# Tuning a nanobody against a 2Fe-2S ferredoxin-type protein

The target is a 2Fe-2S ferredoxin-type domain-containing protein from Chlorobiales.

Target sequence: MRIEITVRYGNGKEKCVTIETENVTQRSLQDLALDEGVQIGGACGGIGLCTTCRVQVTRGAEHLPPLTRAEKEFLAQKLLNSQERLACQIAPQSDLSVVLDK

Starting nanobody, numbered sequentially along the chain: QVQLVESGGGLVQPGGSLRLSCAASGSISKFYFLGWYRQAPGEQRESVASMILSFLLHYADSVKGRFTISRDNAKNTVALQMNSLKPEDTAVYYCHAIRLEGGRDTEYWGQGTQVTVSS

This is the structural model for those sequences.
């Protein structure tokens, strides 16, 4: 599977990181990104109770697990929008493209 | 801009109690995340207790049943009641708060307050 991470900086600069793997993993997107030197949030320690690890999913959302209880509450409170997920709560199972705003 | 200032730390015997308080220089009602973290020497900082959206509570397994997080919006404080303290609870305790500002998470941290549990 191929995972694409686009990091947008507030100055208009972008960095694209591609992760290619032959195997499905139980590791979160947050952990996989960190292995490539991309920090995605982490204020709550990866337990899914804050939105600092938010990413916008631009491709592959249909293959992600259902929203967690916390993600549903954040959506209801408008702390997430319908295109966003918490990177620490998704373990990619197929091709995925995300955008991270820094 | 918000500043967080912890207080209430100190030296206590095992089995004792302490109440930590975190005073905010602005309204805490705007924060969707309020929490307490601790760091022992040589350890990574760890989450102790969190209050999300004013009602979702999370506690580290090591403190469940002993610690209680609470908030007072009128006083702009968040508190951590620590009962049945153990030597392994010895750490610097940090107040942590997160709110959404212009579509981005903004994190605030206090300076920390020392808690020492020793006989």
């Amino acid at each position: 599977m191929r995972i694409e991470i686009t990091v947008r900086y507030g100055n208009g600069k972008e960095k694209c990181v591609t992760i290619e793997t032959e195997n499905v993993t139980q590791r979160s997107l947050q952990d996989l990104a960190l292995d490539e030197g991309v920090q995605i949030g982490g204020a709550c320690g990866g337990i899914g109770l804050c939105t600092t690890c938010r990413v916008q999913v631009t491709r592959g959302a249909e293959h992600l697990p259902p929203l967690t209880r916390a993600e549903k509450e954040f959506l209801a409170q408008k702390l997430l929008n319908s295109q966003e997920r918490l990177a620490c709560q998704i373990a990619p199972q197929s091709d995925l493209s995300v955008v991270l705003d820094k | 801009q918000v500043q967080l200032v912890e207080s209430g730390g100190g030296l206590v015997q095992p089995g004792g109690s302490l109440r930590l308080s975190c005073a905010a220089s602005g309204s805490i009602s705007k924060f969707y995340f309020l929490g307490w973290y601790r760091q022992a020497p040589g350890e990574q900082r760890e989450s102790v207790a969190s209050m999300i959206l004013s009602f979702l509570l999370h506690y580290a397994d090591s403190v469940k049943g002993r610690f209680t997080i609470s908030r007072d919006n009128a006083k702009n404080t968040v508190a951590l009641q620590m009962n049945s303290l153990k030597p392994e609870d010895t750490a610097v305790y940090y107040c942590h708060a997160i709110r959404l500002e212009g579509g981005r998470d903004t994190e605030y941290w206090g300076q920390g307050t020392q808690v020492t549990v020793s006989s």

All structures and outcomes here come from comparing computed models, not from measurements.

## Step 1

The binder's Ile52, in CDR2, rests against target Leu49 and Phe74. Suppose Ile52 to Val is introduced: what happens to binding?

It is predicted to improve, and this variant becomes the best design so far. Valine keeps the same hydrophobic partners, while binder Leu56 gains contact with target Ala70 and binder Glu107 leaves target Thr52. The smaller side chain may let the loop settle differently.

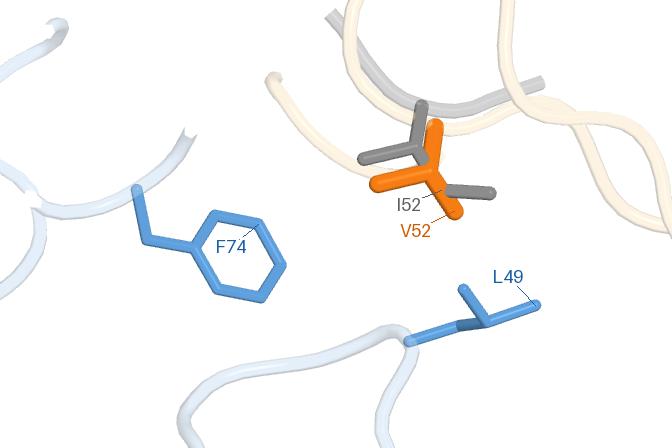
Ile52 to Val beside target Leu49 and Phe74, with the old side chain gray, the new one orange and target residues blue. Dashes in these pictures mark polar contacts in a single prediction; the description keeps to bonds found in a majority of the models.

## Step 2

Binder Phe33 touches target Cys50, Phe55 lies against target Glu73, and Arg104 hydrogen-bonds to the backbone of target Lys102. Do Phe33 to Asp, Phe55 to Glu and Arg104 to Met tighten or loosen the modelled complex?

They loosen it greatly in the model and are dropped. No reliable pose emerges, but new negative charges beside a nonpolar contact and an acidic residue are plausible liabilities.

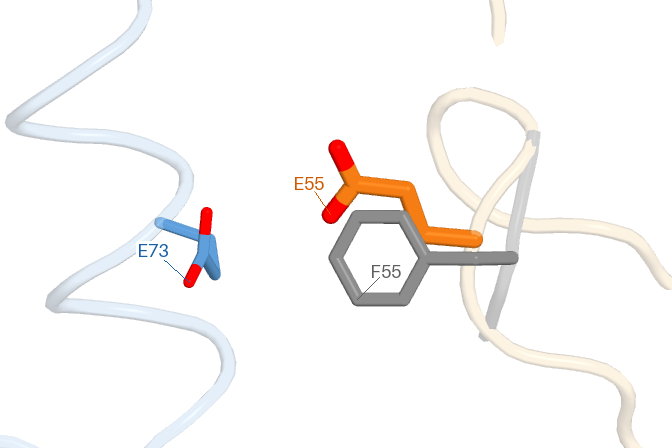
Phe55 to Glu near target Glu73, with the variant laid onto the earlier design's pose.

## Step 3

Binder Phe55 contacts target Glu73, and His58 contacts target Ile47 and Leu49. Binder Asp105 touches and hydrogen-bonds to target Thr51 and Thr52, and forms a salt bridge with target Arg54. Is combining Phe55 to His, His58 to Phe and Asp105 to Leu an upgrade or a downgrade?

A large predicted downgrade, which is discarded. The binder's placement becomes uncertain. Leucine cannot supply aspartate's polar interactions, a likely cost, though the other replacements may contribute.

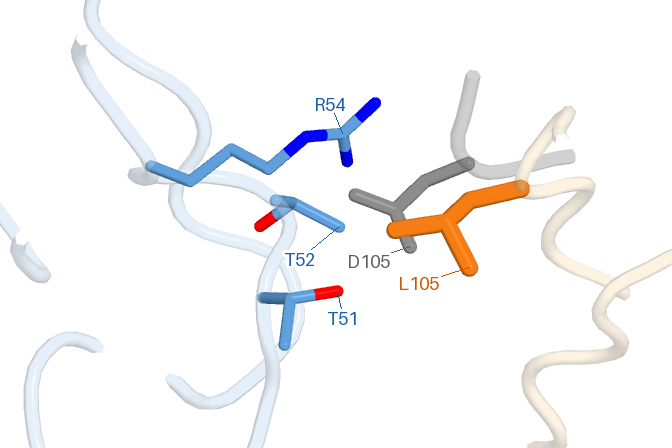
Asp105 to Leu with target Thr51, Thr52 and Arg54.

## Step 4

Binder Tyr32 nestles among target Cys50, Thr51, Phe74 and Leu79, hydrogen-bonding to that threonine. Binder Val52 touches target Leu49 and Phe74, and Leu53 meets target Glu73, Phe74 and Gln77. What happens with Tyr32 to Leu, Val52 to Leu and Leu53 to Met?

Predicted binding weakens sharply, so none is kept. There is no trustworthy pose to inspect. Losing the tyrosine's ring and hydroxyl could be responsible, as could crowding at binder position 52.

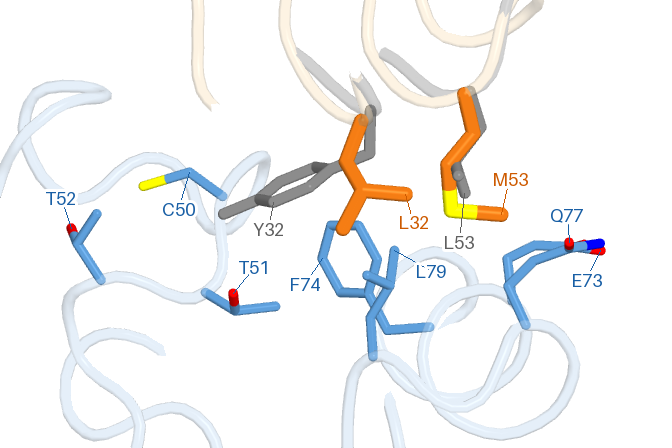
Tyr32 to Leu and Leu53 to Met, overlaid on the earlier pose, with target residues including Cys50, Thr51, Glu73 and Phe74.

## Step 5

Binder Phe55 and Leu56 touch target Glu73 and Ala70, respectively, while Arg104 bonds to the backbone of target Lys102. Do Phe55 to Lys, Leu56 to Asp and Arg104 to Tyr tighten or loosen the complex?

They loosen the modelled complex and are set aside. The pose is uncertain. Lysine could in principle pair with target Glu73, but placing aspartate against a nonpolar alanine may outweigh any benefit.

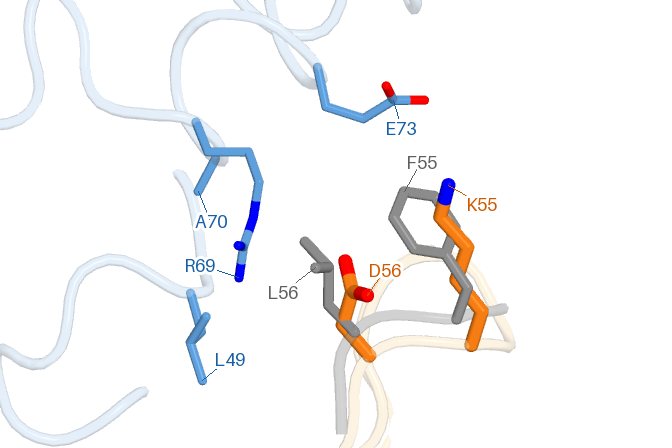
Leu56 to Asp and Phe55 to Lys with target Leu49, Arg69, Ala70 and Glu73.

## Step 6

Binder Phe55 and Leu56 still meet target Glu73 and Ala70, and Asp105 engages target Thr51, Thr52 and Arg54. Is a variant with Phe55 to Arg, Leu56 to Val and Asp105 to Glu an upgrade or a downgrade?

A steep downgrade in the prediction, leaving the best design so far unchanged. The model finds no dependable arrangement. Glutamate preserves the charge, but its extra length may disrupt the hydrogen bonds; its effect cannot be separated from the CDR2 replacements.

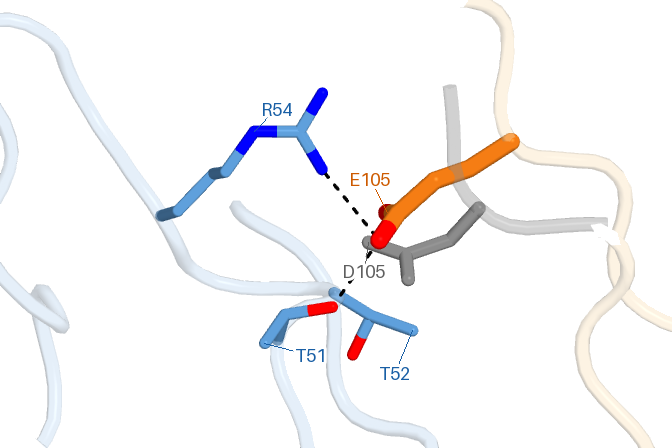
Asp105 to Glu with target Thr51, Thr52 and Arg54.

## Step 7

Binder Leu56 sits against Ala70 on a target helix. Suppose Leu56 to Ile is introduced alone: how does binding respond?

Little change is predicted, and leucine stays. Isoleucine only grazes target Leu49, in place of the alanine contact. Its similar size and hydrophobicity may explain why the replacement is tolerated.

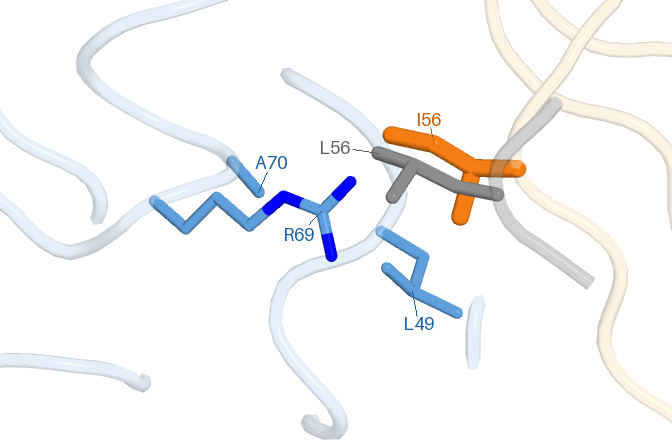
Leu56 to Ile with target Leu49, Arg69 and Ala70.

## Step 8

Binder Phe33, in CDR1, lies against target Cys50. Does Phe33 to Tyr tighten or loosen the complex?

Neither; the modelled complex is about as tight as before, and phenylalanine remains. Tyrosine brushes target Cys44, Leu49 and Cys50, and its added hydroxyl apparently finds no useful partner.

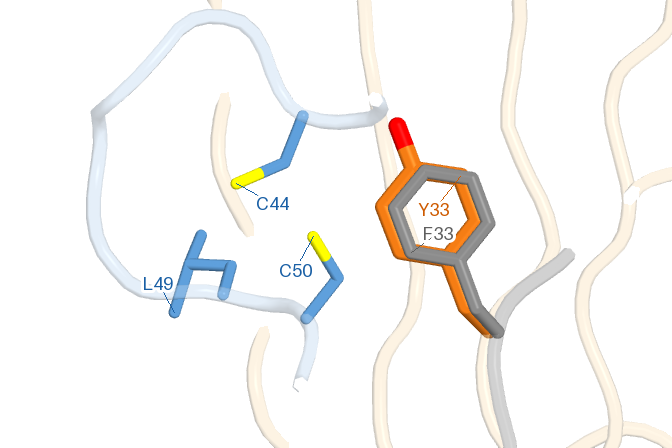
Phe33 to Tyr with target Cys44, Leu49 and Cys50.

## Step 9

Binder Leu100, in CDR3, makes a hydrophobic contact with target Leu79. Is Leu100 to Arg an upgrade or a downgrade?

A predicted upgrade, and it is carried forward. Arginine still leans on target Leu79 and adds hydrogen bonds to that residue's backbone and to target Thr51. The backbone of binder Gly103 also gains a hydrogen bond to target Arg54. Arginine's long stem can preserve packing while its tip reaches polar partners, which seems to outweigh the nearby positive charge of target Arg54.

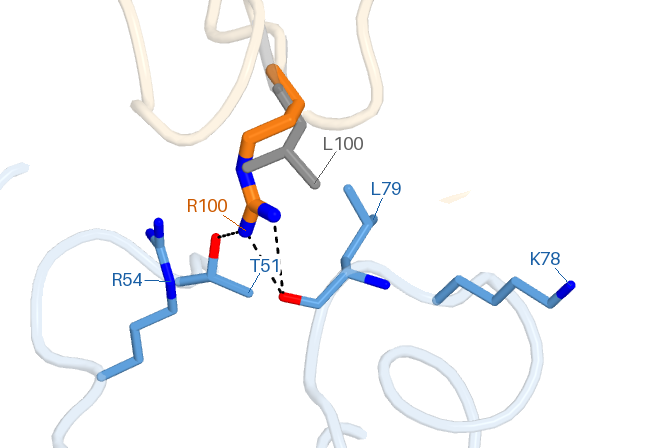
Leu100 to Arg with target Thr51, Arg54, Lys78 and Leu79.

## Step 10

Binder Ser54 has no lasting contact with the target. What happens to binding with Ser54 to Asn?

Probably very little, according to the model, so serine is retained. Asparagine also finds no regular partner, which likely makes this exchange of small polar residues unimportant.

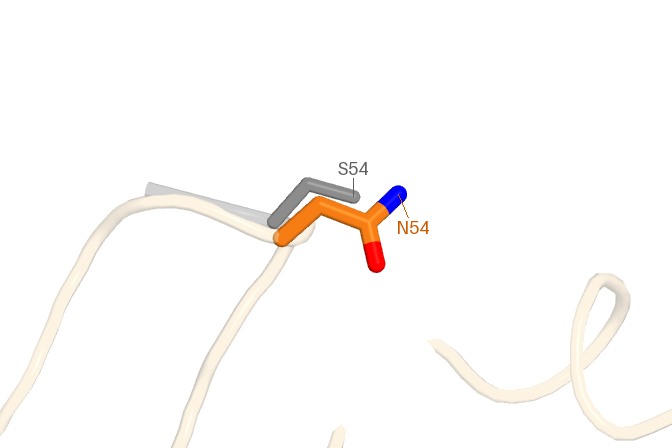
Ser54 to Asn, with no target residue close enough to be drawn.

## Step 11

Binder His58 rests on target Ile47 and Leu49. Does His58 to Tyr tighten or loosen the complex?

Neither, in the model, and histidine stays. Tyrosine covers the same residues, suggesting that either flat ring can serve against this hydrophobic loop.

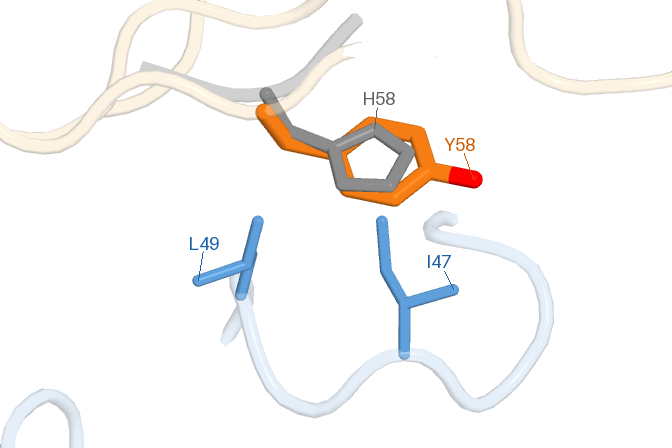
His58 to Tyr with target Ile47 and Leu49.

## Step 12

Binder Leu53 touches target Glu73, Phe74 and Gln77, and Leu56 now meets target Arg69, Ala70 and Glu73. Binder Arg100 hydrogen-bonds to target Thr51 and Leu79. Do Leu53 to Arg, Leu56 to Arg and Arg100 to Ile make an upgrade or a downgrade?

A large computed downgrade, and the set is rejected. No convincing pose remains. Isoleucine cannot make arginine's side-chain hydrogen bonds, and the new arginines may crowd the helix or repel target Arg69.

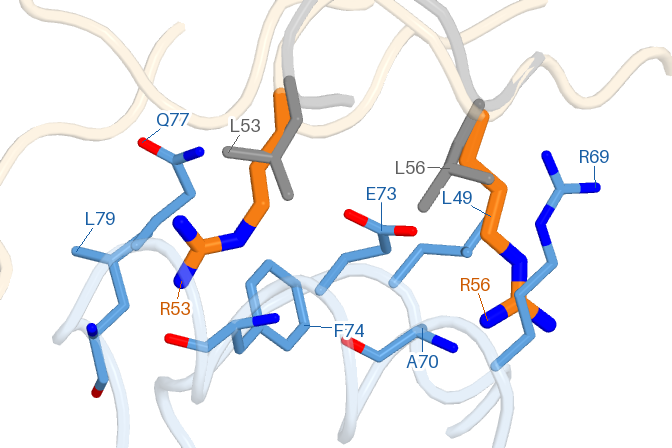
Leu56 to Arg and Leu53 to Arg, overlaid on the earlier pose, with target residues including Arg69, Ala70, Glu73, Phe74 and Gln77.

## Step 13

Binder Val52 contacts target Leu49 and Phe74, Leu56 contacts target Arg69, Ala70 and Glu73, and His58 contacts target Ile47 and Leu49. Suppose Val52 to Thr, Leu56 to Ile and His58 to Tyr arrive together: what happens?

Binding is expected to improve, making this the best design so far. Binder Thr52 keeps target Leu49, Tyr58 keeps target Ile47, and Ile56 adds target Leu49 to its helix contacts. Binder Ser54 now meets target Glu73, and Tyr32 gains packing against target Thr51. Binder Leu53 and Phe55 stop packing against target Glu73, and Leu53 also leaves target Phe74.

The isoleucine and tyrosine replacements are each neutral alone, so the gain may come from threonine, a polar counterpart of valine, or from the combination reseating CDR2.

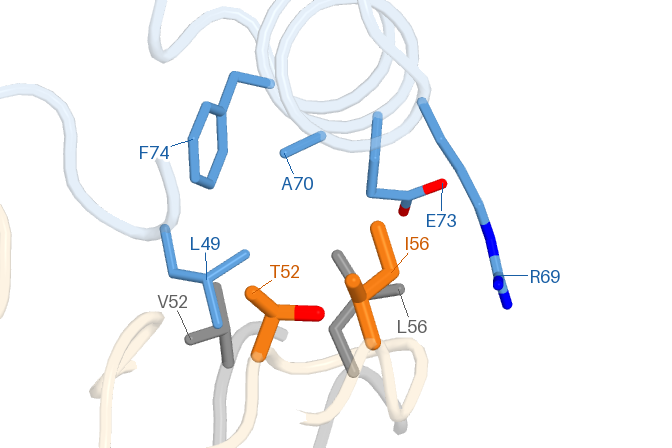
Leu56 to Ile and Val52 to Thr with target Leu49, Arg69, Ala70, Glu73 and Phe74.

## Step 14

Binder Phe33 now lies against target Cys44, Leu49 and Cys50, Leu57 skims target Leu49, and Arg99 has no steady partner. Do Phe33 to Tyr, Leu57 to Thr and Arg99 to Ser tighten or loosen the complex?

Neither; predicted binding is about the same, and the variant is not adopted. Each new residue repeats its predecessor's contact pattern, which probably explains the result.

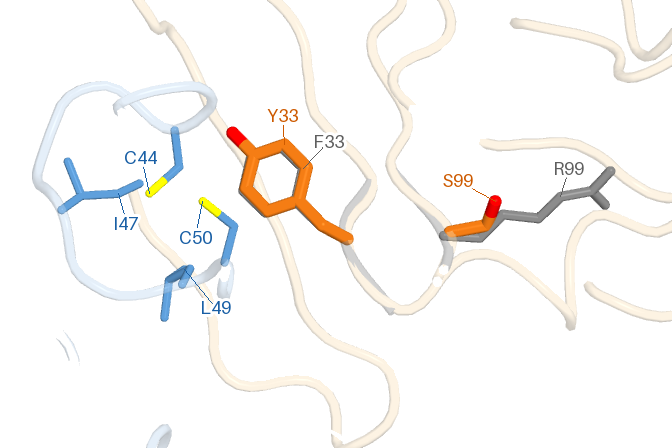
Phe33 to Tyr and Arg99 to Ser with target Cys44, Ile47, Leu49 and Cys50.

## Step 15

Binder Ile56 fits between the target's Leu49 and its helix residues Arg69, Ala70 and Glu73. Is Ile56 to Tyr an upgrade or a downgrade?

A large predicted downgrade, so isoleucine stays. Tyrosine touches target Arg69 and Glu73 and hydrogen-bonds to the arginine, but loses target Leu49 and Ala70. The ring seems too bulky for a site that accepts leucine or isoleucine, and the new hydrogen bond apparently cannot repay the lost packing.

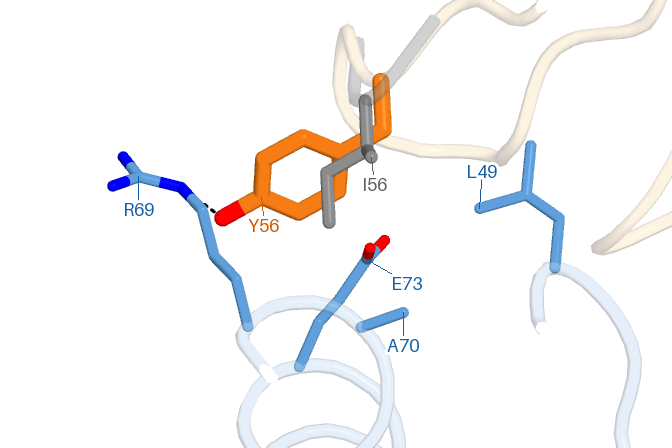
Ile56 to Tyr with target Leu49, Arg69, Ala70 and Glu73.

## Step 16

Binder Phe33 contacts target Cys44, Leu49 and Cys50, Phe55 no longer has a steady partner, and Leu57 grazes target Leu49. What happens with Phe33 to Tyr, Phe55 to Gly and Leu57 to Thr?

Predicted binding improves, and all three are kept. The contacts do not explain why: they are unchanged at these positions, and binder Ile56 loses target Leu49. Comparison with step 14 points toward glycine, which may ease the CDR2 turn, although that variant also differs at binder position 99.

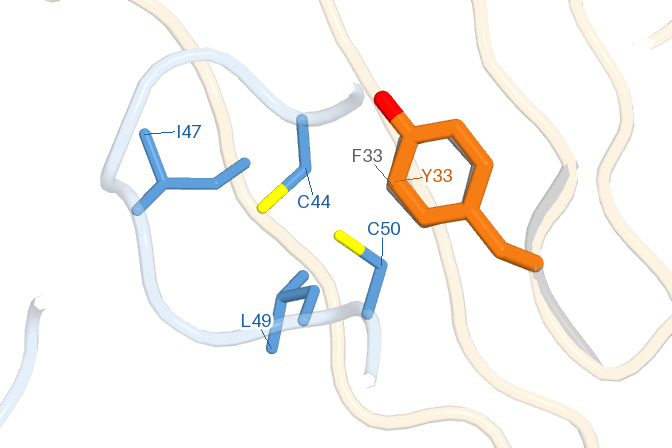
Phe33 to Tyr with target Cys44, Ile47, Leu49 and Cys50.

## Step 17

Binder Gly103 hydrogen-bonds through its backbone to target Arg54. Does Gly103 to Gln tighten or loosen the complex?

Neither; the modelled complex is essentially unchanged, and glycine stays. Glutamine keeps the same bond, presumably because it needs no particular side chain.

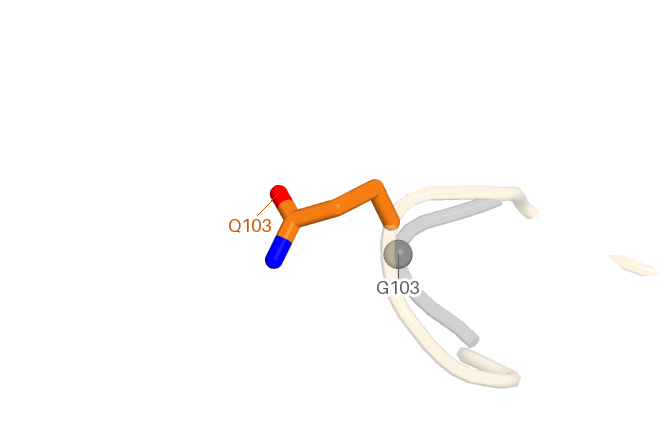
Gly103 to Gln, with no target residue near enough to be drawn.

## What this target wants from a binder

The best design overall comes from step 16 and is predicted to bind far better than the start, with a confidently modelled interface. It carries Phe33 to Tyr, Ile52 to Thr, Phe55 to Gly, Leu56 to Ile, Leu57 to Thr, His58 to Tyr and Leu100 to Arg.

Final sequence: QVQLVESGGGLVQPGGSLRLSCAASGSISKFYYLGWYRQAPGEQRESVASMTLSGITYYADSVKGRFTISRDNAKNTVALQMNSLKPEDTAVYYCHAIRREGGRDTEYWGQGTQVTVSS

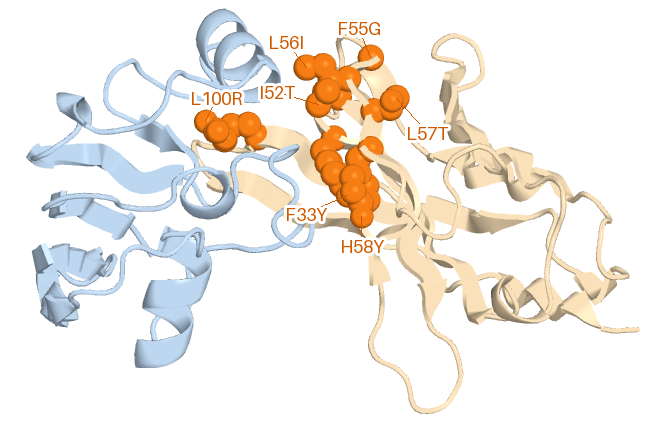
The whole final complex, with the target pale blue, the binder pale orange and side chains that differ from the start as orange spheres.

The predictions favor aromatic rings against the target's cysteine-bearing loop. Binder Tyr32 spans target Cys50, Thr51, Phe74 and Leu79, while binder position 33 accepts phenylalanine or tyrosine and position 58 accepts histidine or tyrosine. Binder Tyr37, His96 and Glu107 meet target Ala43, and Ile98 meets target Cys50, though their importance is untested.

In CDR2, they favor compact residues. Binder Thr52 touches target Leu49 and Phe74, and joins binder Ser54 and the Leu53 backbone in hydrogen-bonding to target Glu73. Binder position 56 suits isoleucine or leucine against the helix, and position 55 can do without a side chain. In CDR3, they favor Arg100 and Asp105, which share target Thr51 as a hydrogen-bond partner, with the aspartate also pairing with target Arg54.

The clearest thing to avoid is tyrosine at binder position 56. Variants that add charges to CDR2 or replace binder Tyr32 or Asp105 also fare poorly in the predictions, although that evidence comes only from combined replacements.